Fitting a nanobody to the sheet face of acylphosphatase

An exposed β-sheet poses an awkward chemical problem. Aromatic and aliphatic side chains lie among charged ones, so a binder has to cover the greasy patches while leaving their polar neighbours either hydrogen bonded or in water. Here the sheet belongs to an acylphosphatase from Gammaproteobacteria, and the binder is a nanobody. Nothing was measured experimentally; the structures and binding effects are all computed predictions.

The target sequence is: MSKVCIIAWVYGRVQGVGFRYTTQYEAKRLGLTGYAKNLDDGSVEVVACGEEGQVEKLMQWLKSGGPRSARVERVLSEPHHPSGELTDFRIR

The starting nanobody is: QVQLVESGGGLVQAGGSLRLSCAASGFIFSRNISHWYRQAPGKEREWVAAITYSGGNTHYADSVKGRFTISRDNAKNTVYLQMNSLKPEDTAVYYCNVNSTDDGGESYNYWGQGTQVTVSS

Predicted starting complex, target first:
């Protein structure tokens, strides 16, 4: 069982549509820690850490459009090395 | 105050190459992601490419994969877009965009003024 962290940037109509809260719900259901944060460019930054298969499930959910109220145009992602411990999945 | 200035645009024949530069003046926090966007007349602005500060992770729109290469020189505070095998469909104003995050987690978004690329057939 391998533990990984991914950082993703989600672009589209993703702010002000419940996206961060729905992402938090999905991440907690999958046993992941991290956060979802609105950025000044209109994107949402998502950091997710946990079991590799569960992180991939969250990434696939983001790429498939997330919640119905959002419109995901693209997802950029890369491996992540958090500077501190992530013990929950928070909205920031 | 941060300013982004694009340069290197111009008129080029189809099949040709151009190299765009986006030079930043002022301080940009090292945690950033840089983008190129483009906008043709009468169309919505289109994302083209992205690069993280480390330069190890690059991303491209499908329409430009294999033809365009984004890169950066951190010592010069400059992001580049090498455009090869240019097509008339690449004609657009190209914009540099940088989103950075400070040590406190605050995000700042910067746009350049754009540089015109015209590809003739």
């Amino acid at each position: 069982m391998s533990k990984v962290c991914i950082i993703a940037w989600v672009y589209g109509r993703v702010q002000g549509v419940g996206f961060r809260y729905t992402t938090q719900y999905e991440a907690k259901r999958l046993g992941l820690t991290g956060y979802a944060k609105n950025l000044d460019d209109g994107s949402v930054e998502v950091v997710a850490c946990g079991e590799e298969g569960q992180v991939e499930k969250l990434m696939q959910w983001l790429k498939s459009g997330g919640p119905r109220s959002a419109r995901v145009e693209r997802v950029l992602s890369e491996p992540h090395h958090p500077s501190g411990e992530l013990t929950d999945f928070r909205i920031r | 105050q941060v300013q982004l200035v694009e340069s290197g645009g111009g008129l080029v024949q189809a099949g040709g190459s151009l190299r765009l530069s986006c030079a930043a003046s002022g301080f940009i926090f090292s945690r950033n992601i840089s983008h190129w966007y483009r906008q043709a007349p009468g169309k919505e602005r289109e994302w083209v490419a992205a690069i993280t500060y480390s330069g190890g992770n690059t991303h491209y729109a499908d329409s430009v994969k294999g033809r365009f290469t984004i890169s950066r020189d951190n010592a010069k505070n400059t992001v580049y877009l090498q455009m090869n095998s240019l097509k008339p469909e690449d004609t657009a104003v190209y914009y540099c965009n940088v989103n950075s995050t400070d040590d406190g987690g605050e995000s700042y978004n910067y746009w350049g003024q754009g540089t015109q690329v015209t590809v003739s057939s």

Numbering runs sequentially along each chain, with no antibody scheme. At the start, Ile33 and His35 of CDR1 rest on the target's Trp9 and Tyr11, while framework residues Tyr37 and Trp47 meet its Arg74. CDR2 covers target Leu76 and Glu78, and CDR3 follows the target from Lys37 into the acidic turn at Asp40 and Asp41. This design is the first running best.

Trial 1 puts arginine in place of Ile33 and serine in place of Ala50, and predicted binding is essentially unchanged. The arginine still lies against target Trp9, and both new side chains reach Leu76. CDR2 gains hydrogen bonds along the target strand from Val75 to Glu78 but gives up other contacts, which may even out. Neither swap is kept.

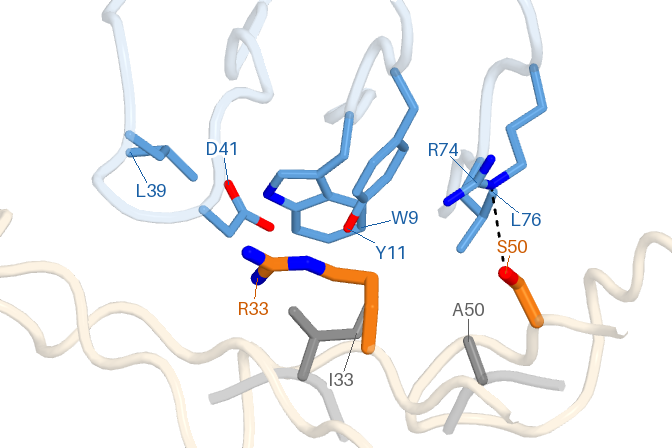
Arginine in place of Ile33 and serine in place of Ala50, with old side chains gray, new ones orange and target residues, including Trp9, Tyr11 and Leu76, blue. Here and below, any dashes link polar atoms that lie close in one sampled model; the text goes by what most predictions agree on, which may be fewer bonds.

In trial 2, leucine in place of Tyr108 is predicted to weaken binding greatly. The tyrosine only grazes target Asp40 and the leucine makes no lasting contact, yet the nanobody shifts and its Asn57 leaves target Glu78. The ring may help to shape CDR3.

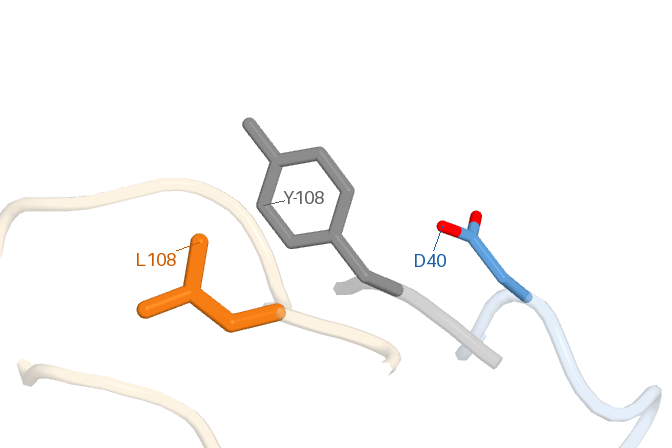
Leucine in place of Tyr108, with target Asp40.

With proline in place of Ala50, trial 3 is far inferior by the score. The alanine sits at the fringe of target Leu76, and the variant cannot be placed reliably. Proline removes a backbone NH and probably distorts the strand leading into CDR2.

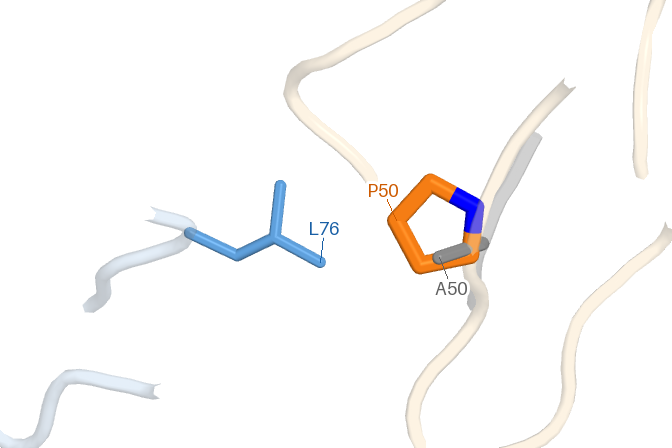
Proline in place of Ala50, overlaid on the earlier pose, with target Leu76.

Trial 4, arginine in place of Thr52, is predicted to impair binding severely. The threonine nestles against target Trp9 and Glu78, whereas arginine yields no dependable complex. Despite the nearby acid, the space is probably too tight for so long a side chain.

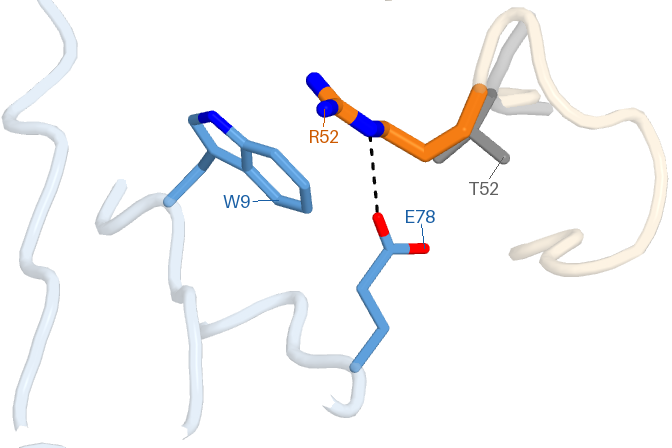
Arginine in place of Thr52, with target Trp9 and Glu78.

Trial 5 has alanine in place of Thr52 and is predicted to bind more weakly. Alanine keeps the contact with target Trp9 but loses Glu78, suggesting that threonine is about the size needed to span the two.

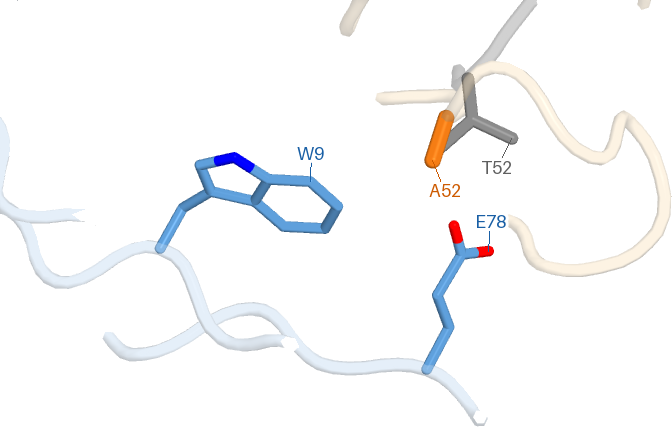
Alanine in place of Thr52, with target Trp9 and Glu78.

Trial 6 combines arginine in place of Asn57 with isoleucine in place of Tyr108, and is much inferior by the score. Before the swaps, Asn57 hydrogen bonds to target Glu78; afterwards the docking is uncertain. Either swap could be responsible, especially as replacing Tyr108 alone is already costly.

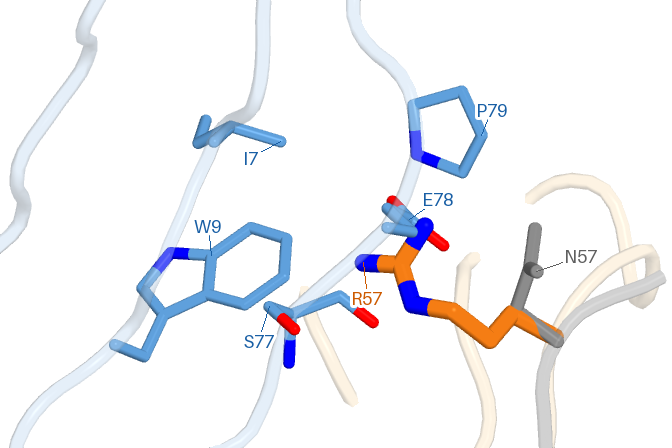
Arginine in place of Asn57, overlaid on the earlier pose, with target Trp9, Ser77 and Glu78.

Serine in place of Asn109, in trial 7, is predicted to weaken binding sharply. The asparagine lies against target Asp40 and Asp41, with its backbone bonded to Asp40. No convincing pose remains with serine, so the larger amide may be what seats this stretch on the acidic turn.

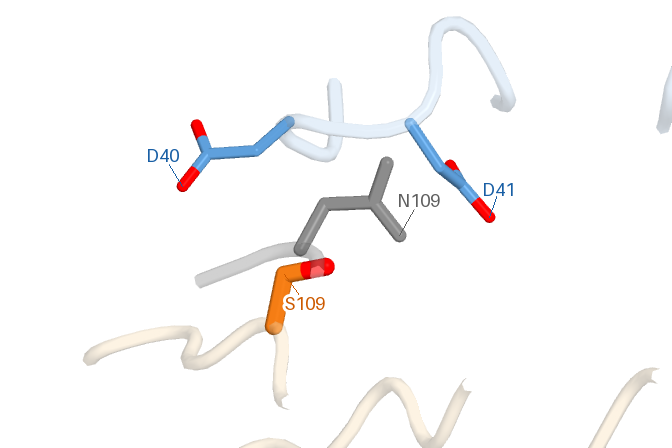
Serine in place of Asn109, with target Asp40 and Asp41.

Trial 8 puts tryptophan in place of Ala50 and is predicted to bind far more weakly. Alanine scarcely reaches target Leu76, but the indole gives no reliable pose at all, probably because it overfills the gap.

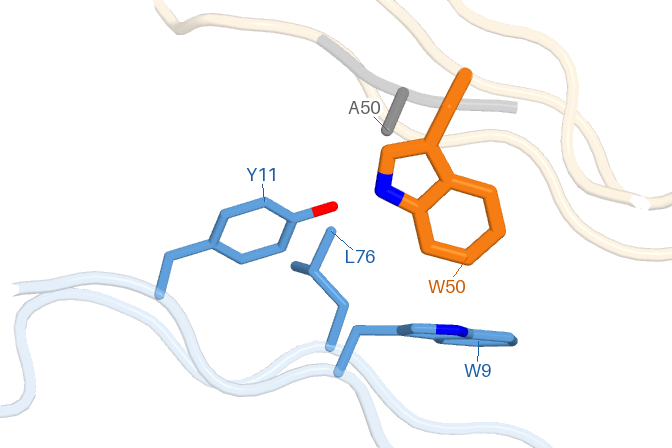
Tryptophan in place of Ala50, with target Trp9, Tyr11 and Leu76.

In trial 9, glycine in place of Asn57 and lysine in place of Ser107 are together predicted to impair binding greatly. The old residues hold separate parts of the target, Asn57 at Glu78 and Ser107 at Leu39 and Asp40. The new arrangement is uncertain, and the two effects cannot be separated.

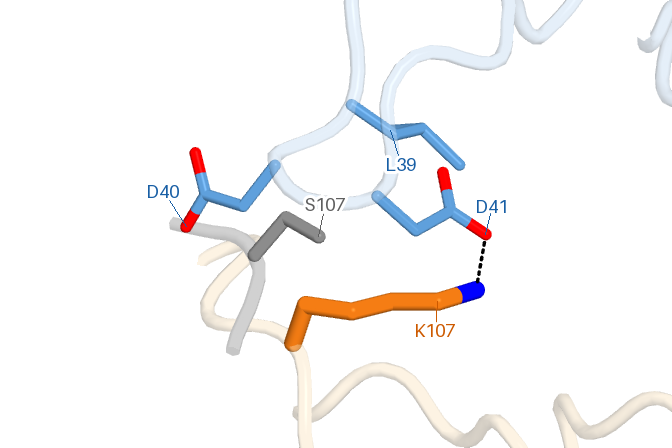
Lysine in place of Ser107, with target Leu39, Asp40 and Asp41.

Trial 10, with glutamine in place of Arg31 and threonine in place of Tyr108, is far inferior by the score. The old side chains only brush target Ile7 and Asp40, respectively, so direct contacts do not explain why the variant lacks a credible pose. A structural role for Tyr108 would fit, though Arg31 may also matter.

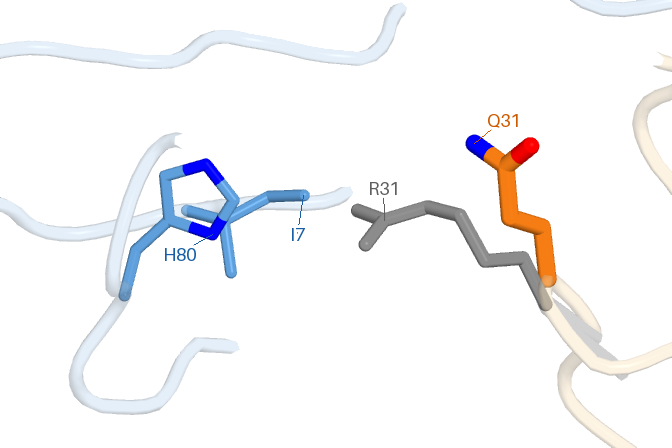
Glutamine in place of Arg31, overlaid on the earlier pose, with target Ile7 and His80.

Aspartate in place of Ala50, in trial 11, is predicted to weaken binding drastically. A carboxylate replaces a methyl group near target Leu76, and the complex is no longer well defined. The likely cost is stripping water from a charge beside a hydrocarbon.

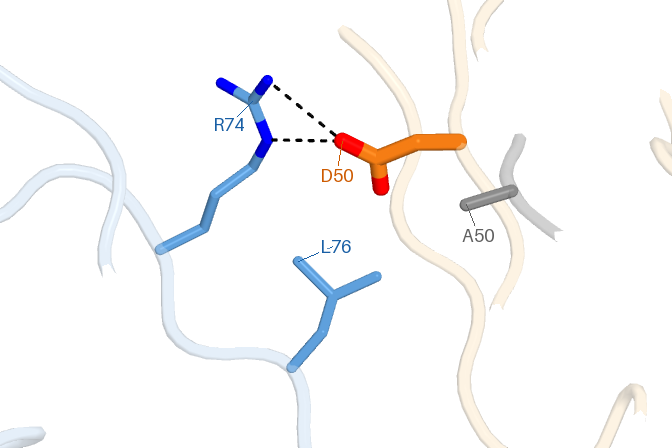
Aspartate in place of Ala50, with target Arg74 and Leu76.

Trial 12 places phenylalanine where Gly105 stands and is predicted to bind more weakly. The backbone hydrogen bond to target Lys37 survives, but the ring adds no packing. Farther off, Asn57 trades hydrogen bond partners, and Trp47 and Thr52 lose their contacts with target Leu76 and Trp9, respectively. The starting design is still the running best.

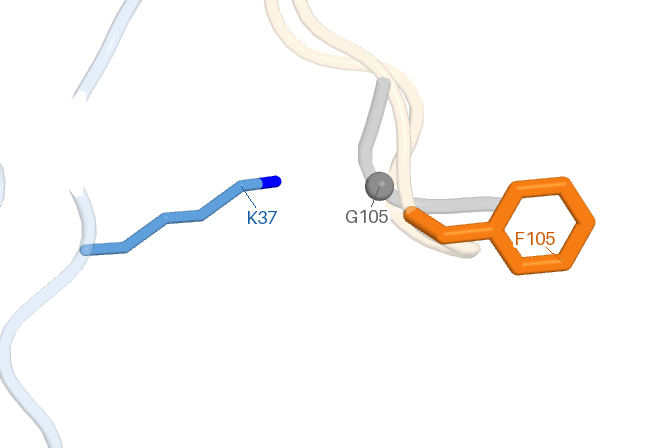
Phenylalanine in place of Gly105, with target Lys37.

In trial 13, glutamine in place of Asn99 is predicted to strengthen binding. Asparagine touches only target Asp41; glutamine, a methylene longer, also reaches Leu39 and hydrogen bonds to the Asp41 backbone. Binder Arg31 settles on target Ile7, and Ile33 and Ala50 on target Leu76. These gains apparently outweigh the losses, which include hydrogen bonds from Tyr37 and Asn57 to target Arg74 and Glu78. This becomes the running best.

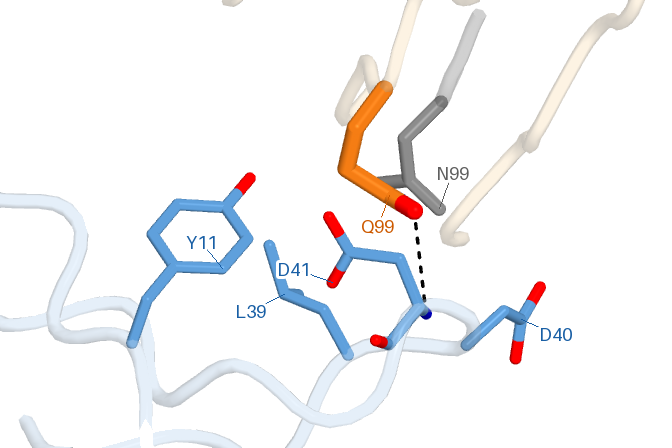
Glutamine in place of Asn99, with target Tyr11, Leu39, Asp40 and Asp41.

Trial 14 adds glutamine in place of Asn32 and is superior by the score. Either amide merely skims target Trp9, so its own contacts do not explain the gain. Neighbouring Ile33 now also meets target Tyr11, perhaps through a small adjustment of CDR1. Gln32 is carried forward with Gln99.

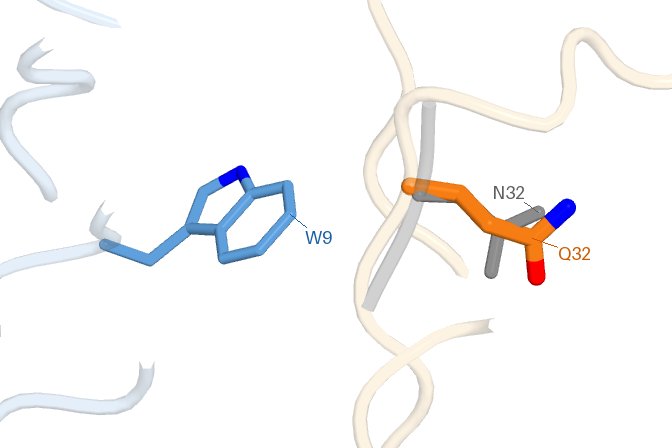
Glutamine in place of Asn32, with target Trp9.

With aspartate in place of Gly105, trial 15 is predicted to bind more weakly. The acid hardly engages target Lys37 or Arg92, and the backbone bond to Lys37 passes to binder Gly104. CDR3 picks up other contacts, but Thr52 no longer presses on target Glu78. Taken with the phenylalanine result, this suggests that the loop benefits from glycine's backbone freedom.

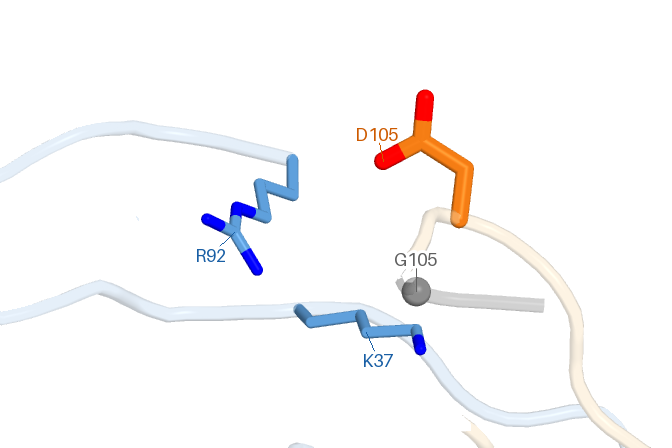
Aspartate in place of Gly105, with target Lys37 and Arg92.

Trial 16, glycine in place of Arg31, is inferior by the score. In the running best the arginine stretches across target Ile7 and His80, which glycine cannot do. Binder Thr52 also loses its contact with target Trp9 and its hydrogen bond to Glu78, and new contacts elsewhere seem not to compensate.

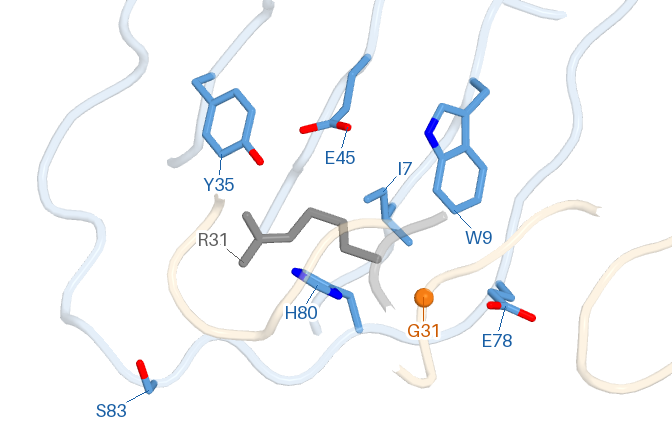
Glycine in place of Arg31, with target residues including Ile7, Trp9, Glu78 and His80.

In trial 17, tryptophan in place of Asn57 is predicted to impair binding severely. By now the asparagine rests on target Leu76 and bonds to the Ser77 backbone. The indole gives up both and lies along target Ser77, Glu78 and Pro79, while binder Arg31, Ile33 and Ala50 each lose packing. Its bulk may lever the surfaces apart.

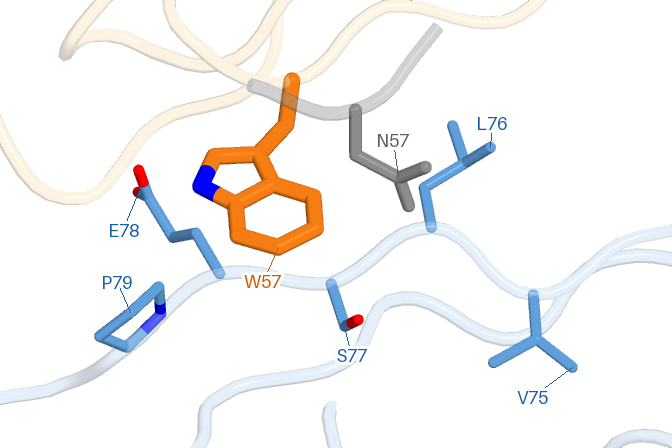
Tryptophan in place of Asn57, with target Val75 through Pro79.

Trial 18 pairs serine in place of Phe29 with aspartate in place of Asn57, and is predicted to bind more tightly. Position 29 has no persistent target contact either way, and aspartate, shaped much like asparagine, keeps the same hold on target Leu76 and the Ser77 backbone. The visible gain is a hydrogen bond from binder Arg31 to target Tyr35. Neither swap can be credited alone, and both enter the running best.

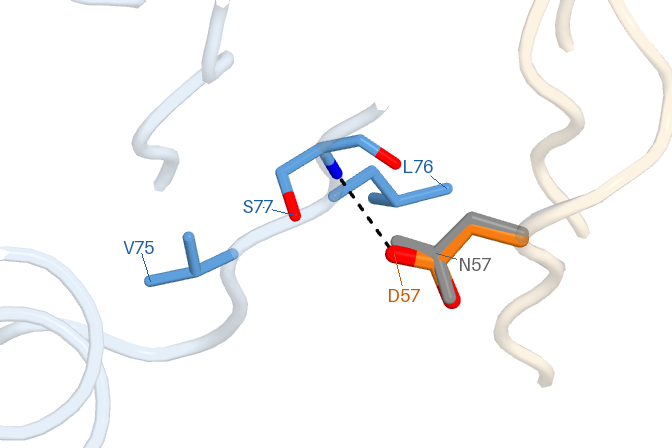
Aspartate in place of Asn57, with target Val75, Leu76 and Ser77.

Serine in place of Asp57, in trial 19, is predicted to weaken binding. Serine still touches target Leu76 but loses the bond to the Ser77 backbone, presumably for lack of reach. Asp57 stays.

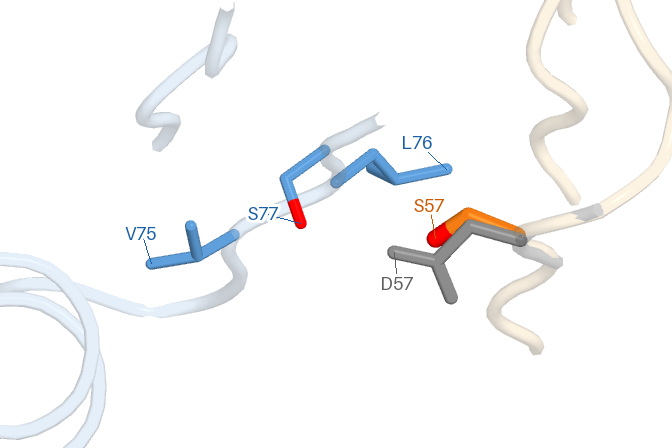
Serine in place of Asp57, with target Val75, Leu76 and Ser77.

The best design overall is that of trial 18, carrying Ser29, Gln32, Asp57 and Gln99. It is predicted to bind far more tightly than the start, and its interface is modelled with confidence.

Its sequence is: QVQLVESGGGLVQAGGSLRLSCAASGFISSRQISHWYRQAPGKEREWVAAITYSGGDTHYADSVKGRFTISRDNAKNTVYLQMNSLKPEDTAVYYCNVQSTDDGGESYNYWGQGTQVTVSS

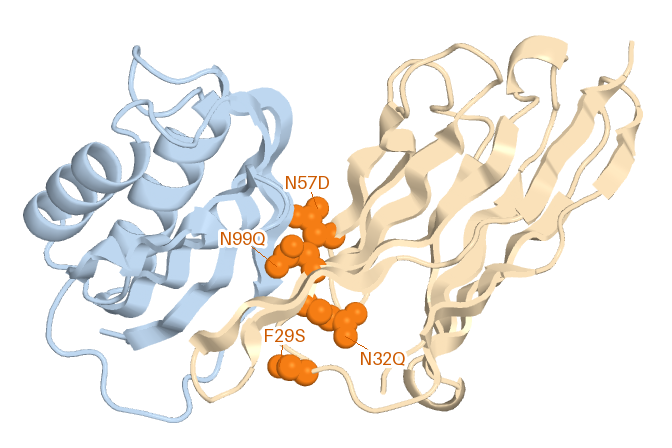
The whole final complex, with the target pale blue, the nanobody pale orange and the side chains that differ from the start as orange spheres.

The predictions favor a close, compact cover for the target's Trp9, Tyr11 and Leu76. On the binder, that means a side chain with a hydrocarbon surface at 33, His35 bonded to target Tyr11, a small uncharged residue at 50, and threonine at 52 reaching across to target Glu78. Binder Trp47, Ser54 and His59 add contacts along the Leu76 strand. Around this core, the reach of polar side chains seems to count: aspartate or asparagine at 57 for the target's Ser77 backbone, glutamine at 99 for its Leu39 and Asp41, and arginine at 31 for its Ile7, Tyr35 and His80.

In CDR3 the predictions favor keeping Gly105, Asn109 and Tyr108, even though the tyrosine hardly meets the target. They argue against bulk at 50, 52 and 57, against proline or an acid at 50, and against shortening 31, 52, 57 or 109. Nor do they reward a charge simply because the target has an opposite one nearby, as arginine at 52 and aspartate at 105 both illustrate.